Tuning a minibinder against a WYL domain-containing protein

The target was a WYL domain-containing protein from Asticcacaulis, or possibly one domain of it. Its site combined the end of a helix and the loop after it with a second loop stretch, offering acidic side chains, a small hydrophobic patch and exposed backbone.

Target sequence: MKNPDFNRSAPKPVAIARKNPTQVAKNRELALEALKGKVALNLTYEGTAIVAEVHTIGQTKTFRPAMLAFVNDAFRVLYFDEAFDVALSDTVSSAPREGFKAHARDFRKFDAVA

Starting binder, 71 residues: NFYYYFKNPAMFRESKRNYLRAFRRMLRRKGGEPGYEEVAALVRELDAAEDPKAADEIQNRIVRLVRRIRA

Structure prediction before any mutation:
């Protein structure tokens, strides 16, 4: 079987009213598939359907599981516990996009990078 | 990219289904456009692939071909 349990030891976030660890793990795994397979990720985020080109998967400095993604010509940090309807997209990803490494300072733990 | 799941057949099959779903949706939207006949052929090859290494190679070819068509 496998080995290291690298996916969760995050401290509790300050402002989150409710967490769903199964949802977070599933969203993270789909983002990892998208990153490695060079396809974009479809998701609903803050009530809007978006297409995200995954660049970093990890944990932010506020200890939240998240991804860095390129969305609508900009890099955004998207938290897995706020992502819904997550699936691989019918759009091939153009990651890595120029400038993404400047956002490394937003993360304390890096699980995968484009 | 199936490397991550090559040790677990059920996870490989699930990952393959995820990519097939995505690529078939792409073909429904773009399949009549020039060059996508070859994409469709590769998607059929991906569907038939039972070896994770072979599937990974086919999936990579699909992505590279689509990038070339869009370039």
């Amino acid at each position: 079987m496998k080995n290291p349990d690298f996916n969760r030891s995050a401290p509790k976030p300050v402002a989150i009213a409710r967490k769903n660890p199964t949802q977070v793990a599933k969203n993270r795994e789909l983002a990892l598939e998208a990153l490695k397979g060079k396809v974009a990720l479809n998701l609903t985020y803050e009530g809007t359907a978006i297409v995200a080109e995954v660049h970093t998967i990890g944990q932010t400095k506020t200890f939240r599981p998240a991804m860095l993604a390129f969305v609508n010509d900009a890099f955004r940090v998207l938290y897995f516990d706020e992502a819904f309807d997550v699936a691989l997209s019918d759009t091939v990803s153009s990651a890595p996009r120029e400038g993404f490494k400047a956002h490394a300072r937003d993360f304390r733990k890096f699980d995968a990078v484009a | 990219n199936f490397y991550y799941y090559f040790k677990n057949p059920a996870m490989f099959r699930e990952s393959k289904r995820n990519y097939l779903r995505a690529f078939r949706r792409m073909l429904r939207r773009k399949g009549g456009e020039p060059g996508y006949e070859e994409v469709a052929a590769l998607v059929r090859e991906l569907d038939a692939a039972e070896d994770p290494k072979a599937a990974d190679e086919i999936q990579n070819r699909i992505v590279r071909l689509v990038r070339r068509i869009r370039a």

All structures and effects of sequence changes described here were computed, and none was measured.

In the starting model, binder helix 1 ran from target Glu33 across Val39 and Leu88 to Asp90, while helix 3 met target Gly37, Lys38, Val92 and Ser93. Each step changed the best binder so far, which I call the template.

The first step changed arginine 70 to threonine in helix 3, where the arginine had hydrogen bonded to the backbone of target Val92. The binder bearing it was predicted to stick better, and it became the template. Thr70 made no steady contact, and binder Arg67 stopped resting against target Val92, so the contacts did not explain the gain.

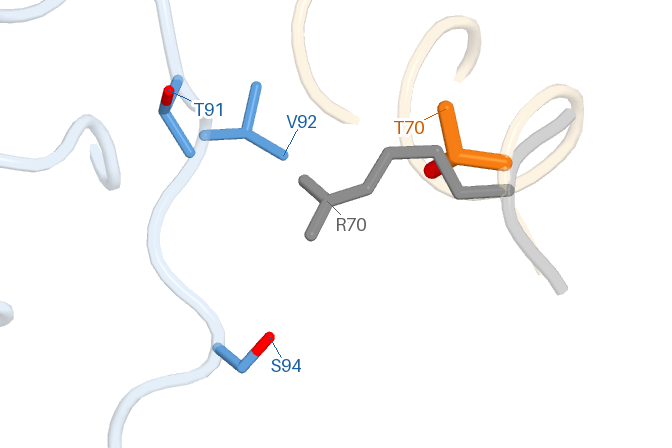
Arginine 70 (gray) to threonine (orange), with target Thr91, Val92 and Ser94 (blue). Dashes in these pictures mark polar contacts in a single prediction; some don't hold up in repeat predictions, and the text doesn't count them.

Next came serine 15 to glycine, tyrosine 19 to histidine and arginine 25 to tryptophan, all in helix 1. Ser15 had hydrogen bonded to target Glu33, and Tyr19 to that residue's backbone while covering target Gly37, Val39 and Leu88. Arg25 had leaned on target Asp90. The variant showed far poorer predicted binding and could not be placed reliably, leaving no single change to blame.

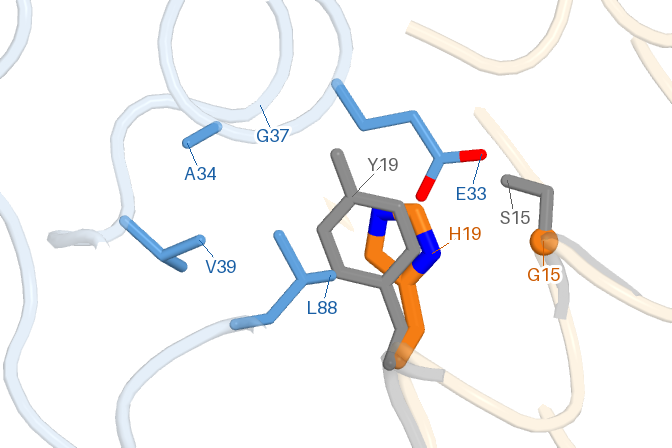
Tyrosine 19 to histidine and serine 15 to glycine, overlaid on the earlier pose near target Glu33, Val39 and Leu88.

Asparagine 18 to valine and methionine 26 to asparagine in helix 1 were combined with arginine 67 to serine in helix 3. The old residues had touched target Leu88, Asp90 and Lys38 respectively, with Arg67 also bonding to the backbone of target Ser93. This was modelled as a far worse binder than the template. No dependable arrangement emerged, perhaps because both helices lost contacts together.

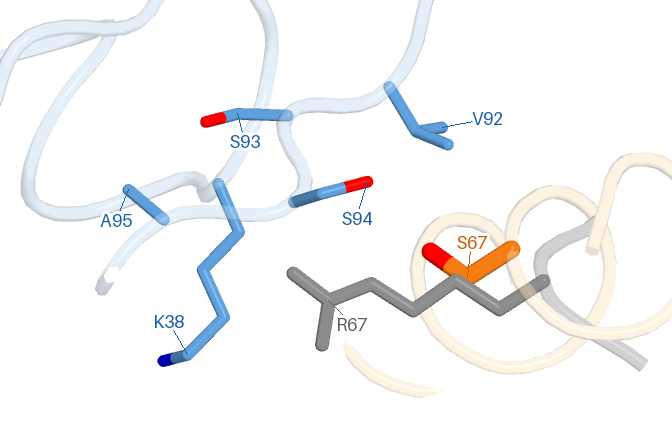
Arginine 67 to serine, overlaid on the earlier pose near target Lys38 and Ser93.

Another step changed arginine 29 to aspartate, glutamine 59 to glutamate and arginine 67 to lysine. Arg29 in helix 1 had formed a salt bridge with target Asp90, while Gln59 and Arg67 in helix 3 had bonded to the target backbone at Gly37 and Ser93. This binder was expected to stick far worse, and its position was uncertain. Repulsion between Asp29 and target Asp90 plausibly contributed.

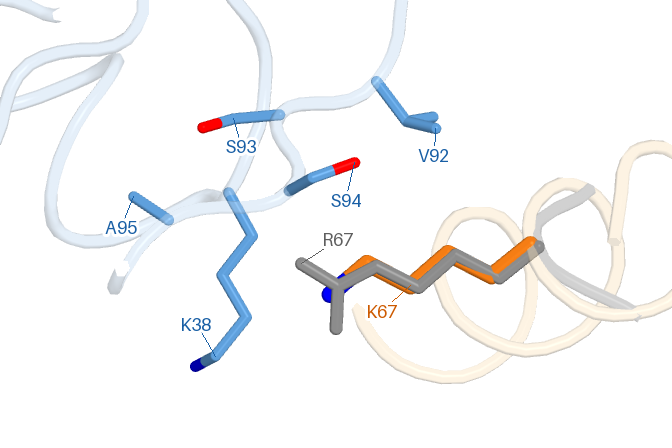
Arginine 67 to lysine, overlaid on the earlier pose near target Lys38 and Ser93.

Arginine 25 to histidine, arginine 29 to leucine and glutamine 59 to alanine replaced two partners of target Asp90 and one of target Gly37. The variant showed much poorer computed binding, with no trustworthy placement. Leucine cannot form the salt bridge, nor alanine a side-chain hydrogen bond, though their effects were not separated.

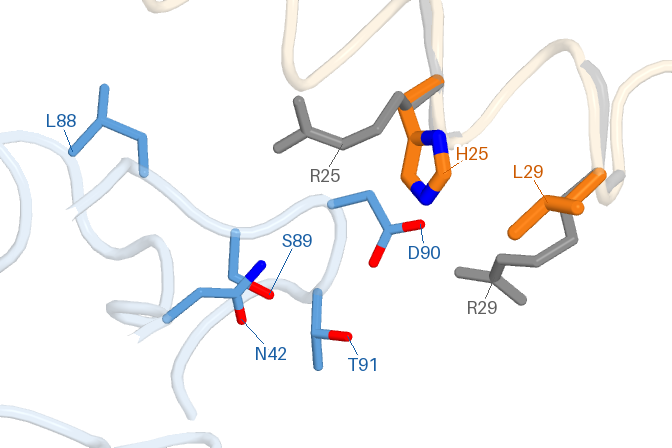
Arginine 25 to histidine and arginine 29 to leucine, overlaid on the earlier pose near target Asp90 and Thr91.

Tyrosine 4 to arginine, methionine 11 to lysine and asparagine 18 to leucine followed. Tyr4, in a loop, had grazed target Glu29, Met11 in helix 1 had no steady partner, and Asn18 had rested on target Leu88. This was predicted to be a far worse binder than the template, without a settled position. Both hydrophobic replacements at 18 had now fared badly, but always alongside other changes.

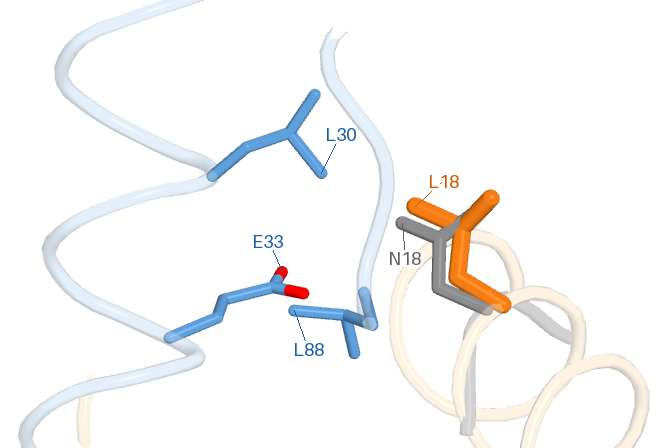
Asparagine 18 to leucine, overlaid on the earlier pose near target Leu30, Glu33 and Leu88.

Asparagine 18 to arginine changed that same neighbor of target Leu88 by itself. The binder bearing it was predicted to stick better and became the template. Arg18 kept the Leu88 contact, reached target Leu30 and formed a salt bridge with target Glu33, while binder Tyr19 gained a bond to the backbone of target Gly37. Arginine probably suited the spot because its long stem could lie against leucines while its charged tip met the acid.

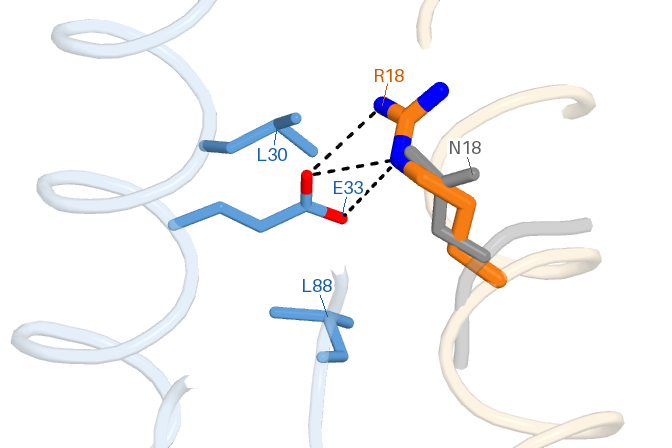
Asparagine 18 to arginine, with target Leu30, Glu33 and Leu88.

Then came asparagine 1 to glutamine, glutamine 59 to histidine and asparagine 60 to glutamate. Asn1, in the opening loop, had touched target Lys36 and Gly37, Gln59 had bonded to that glycine's backbone, and Asn60 had no steady contact. The variant showed better predicted binding, and all three changes entered the template. His59 kept the hydrogen bond and also lay against the glycine, Gln1 only brushed target Lys36 and Lys38, and Glu60 found no regular partner. Binder Arg18 traded its packing on target Leu88 for Glu33. The histidine ring may have helped, but its share was not isolated.

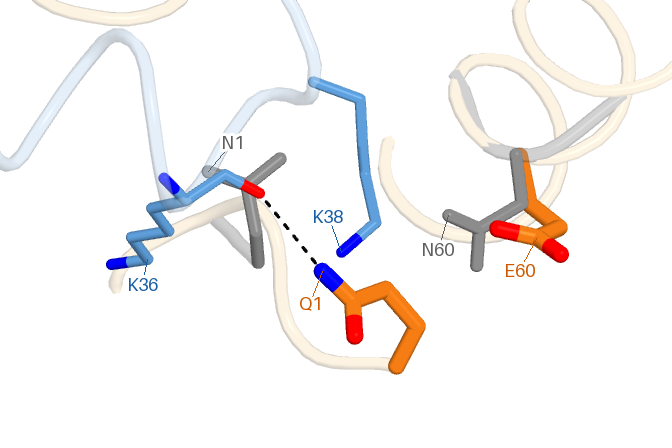
Asparagine 1 to glutamine and asparagine 60 to glutamate near target Lys36 and Lys38, with the old binder overlaid on the new pose.

Alanine 22 to phenylalanine altered a helix 1 residue in light contact with target Val39, Leu88, Ser89 and Asp90. This was modelled as a far worse binder than the template and could not be positioned with confidence. The ring was probably too large for the gap.

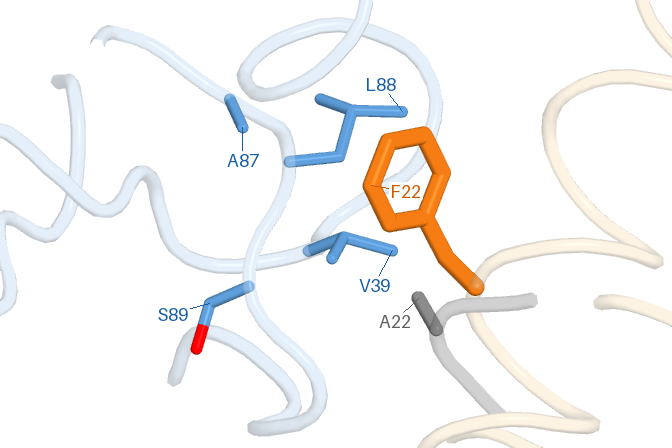
Alanine 22 to phenylalanine, with target Val39, Leu88 and Ser89.

The next step combined serine 15 to threonine, tyrosine 19 to histidine and aspartate 51 to serine. Ser15 had bonded to target Glu33, Tyr19 to the target backbone at Glu33 and Gly37, and the loop residue Asp51 had no steady contact. This binder was expected to stick far worse. Thr15 and His19 still touched the target but made none of those bonds, and His19 missed target Val39, losses that likely contributed.

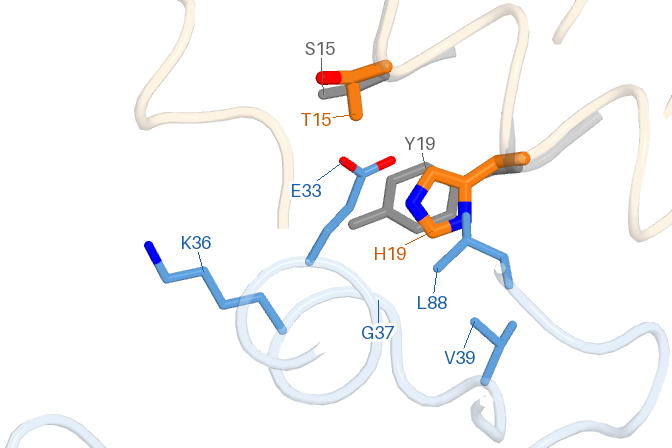
Tyrosine 19 to histidine and serine 15 to threonine, with target Glu33, Gly37 and Val39.

Alanine 22 to valine revisited the light contact with target Val39 and Leu88 through Asp90. Predicted binding was about unchanged, and the template kept alanine. Val22 nestled against those residues, so there seemed to be room for modest growth. Binder Arg67 also came near the like-charged target Lys38, which may have offset any benefit.

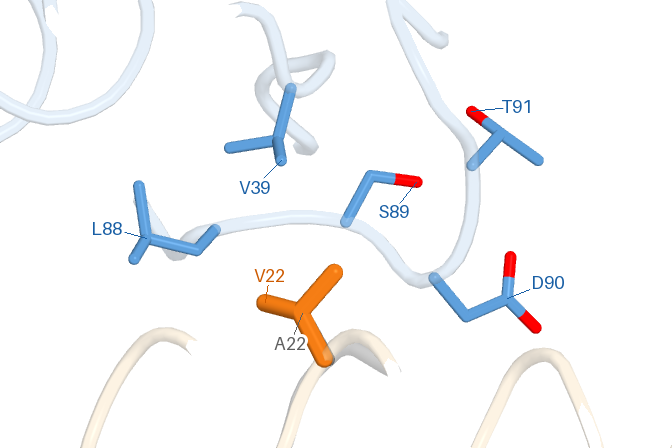
Alanine 22 to valine, with target Val39, Leu88, Ser89 and Asp90.

Tyrosine 19 to arginine replaced the ring lying over target Glu33, Gly37, Val39 and Leu88. This was computed to be a far worse binder than the template, with no reliable placement. A flexible, charged chain presumably could not reproduce tyrosine's combination of flat packing and backbone bonds.

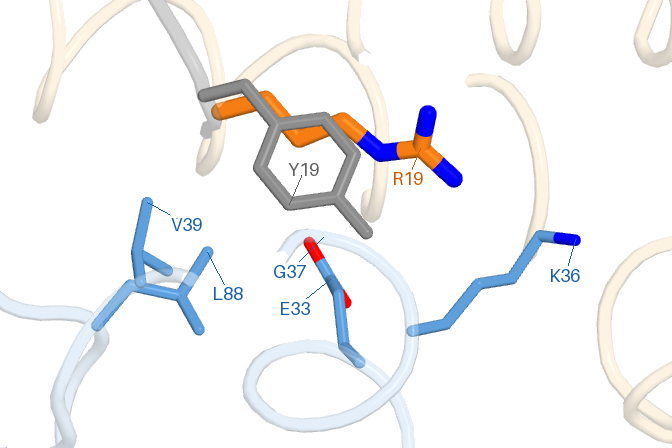
Tyrosine 19 to arginine, with target Glu33, Gly37, Val39 and Leu88.

Arginine 18 to asparagine, tyrosine 19 to phenylalanine and valine 66 to isoleucine came together. Arg18 had paired with target Glu33, Tyr19 had bonded to the target backbone, and Val66 in helix 3 had touched target Val92. The binder bearing them was predicted to stick far worse. Phe19 and Ile66 kept their packing partners, but the tyrosine's bonds vanished and Asn18 offered a hydrogen bond in place of the salt bridge. That suggested the polar contacts mattered, without showing which mattered most.

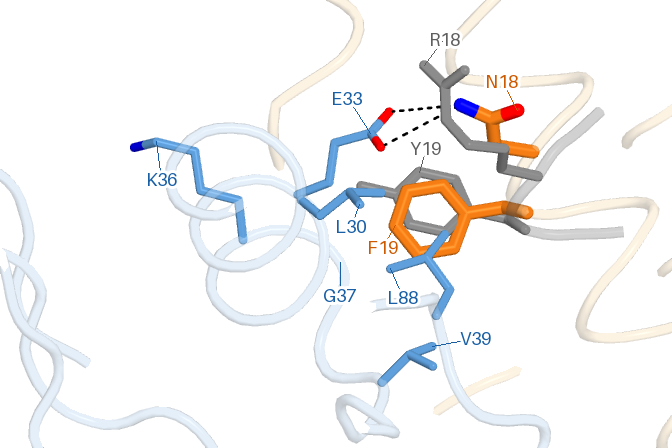
Tyrosine 19 to phenylalanine and arginine 18 to asparagine, with target Glu33, Gly37, Val39 and Leu88.

Valine 66 to serine changed only that partner of target Val92. The variant showed poorer predicted binding. Ser66 still touched the target valine, but a small polar side chain was probably a weaker match for its hydrophobic surface.

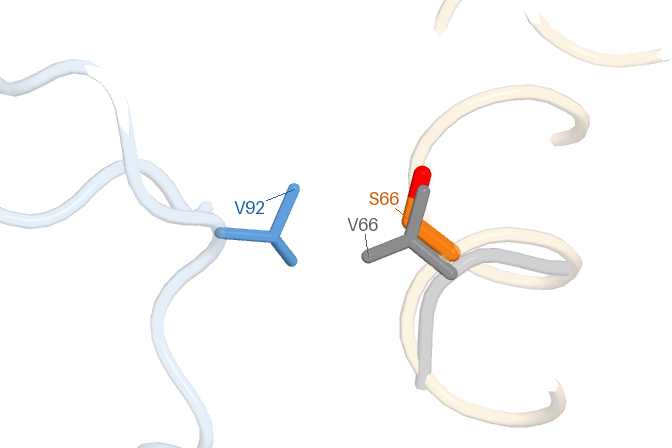
Valine 66 to serine, with target Val92.

Histidine 59 to leucine replaced a residue that both covered target Gly37 and bonded to its backbone. This was modelled as a far worse binder than the template. Leu59 hardly reached the glycine, and binder Arg29 lost a bond to the backbone of target Asp90. Exposed backbone at a glycine apparently called for a hydrogen bonding partner, as glutamine and histidine had been.

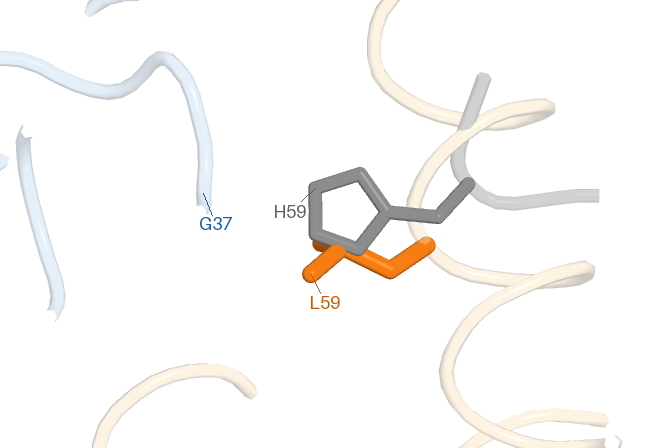
Histidine 59 to leucine, with target Gly37.

Arginine 25 to glutamate reversed the charge of a residue that by now only skimmed target Asp90. This binder was predicted to stick about as well as the template, which was retained. Glu25 lay against the aspartate, and binder Arg29 lost its backbone bond there, yet charge at 25 seemed to matter little.

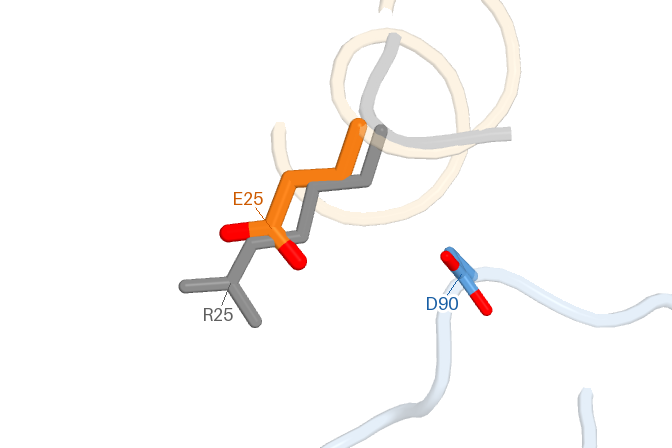
Arginine 25 to glutamate, with target Asp90.

Methionine 26 to phenylalanine changed a side chain resting on target Asp90. The variant showed far poorer predicted binding and had no convincing placement. A rigid ring probably could not fit the target loop as flexible methionine did.

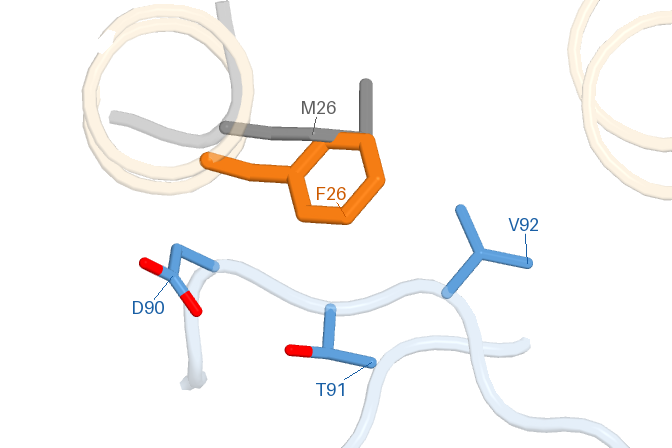
Methionine 26 to phenylalanine, overlaid on the earlier pose near target Asp90, Thr91 and Val92.

The best design carried asparagine 1 to glutamine, asparagine 18 to arginine, glutamine 59 to histidine, asparagine 60 to glutamate and arginine 70 to threonine. It was predicted to bind far better than the start, with a confidently modelled interface.

Final sequence: QFYYYFKNPAMFRESKRRYLRAFRRMLRRKGGEPGYEEVAALVRELDAAEDPKAADEIHERIVRLVRRITA

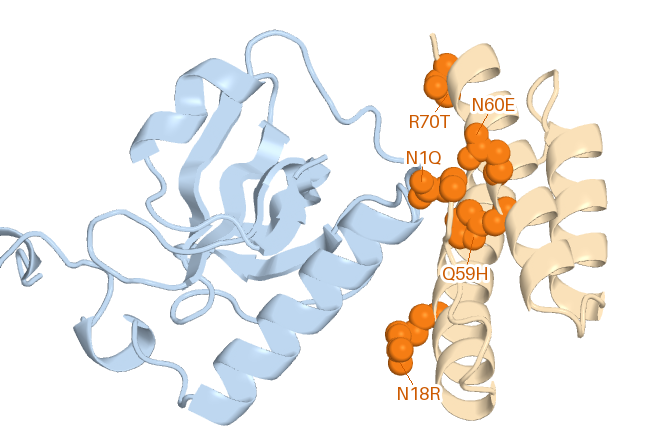
The final complex, with the target pale blue, the binder pale orange and side chains differing from the start as orange spheres.

In binder helix 1, the predictions favored tyrosine at 19 to cover target Val39 and Leu88 while bonding to the backbone of Glu33 and Gly37. They favored arginine at 18 opposite target Glu33, a small residue at 22 and flexible methionine at 26. The best design also kept Ser15 bonded to target Glu33 and Arg29 paired with target Asp90, although neither was changed alone.

In helix 3, they favored a hydrogen bonding residue such as histidine at 59 against target Gly37, valine at 66 against target Val92, and threonine over arginine at 70. Val63 on target Lys38 and Arg67 on the target backbone at Ser93 and Ala95 completed that side. The predictions argued against bulky rings at 22 or 26, leucine at 59, serine at 66 and giving up the tyrosine at 19.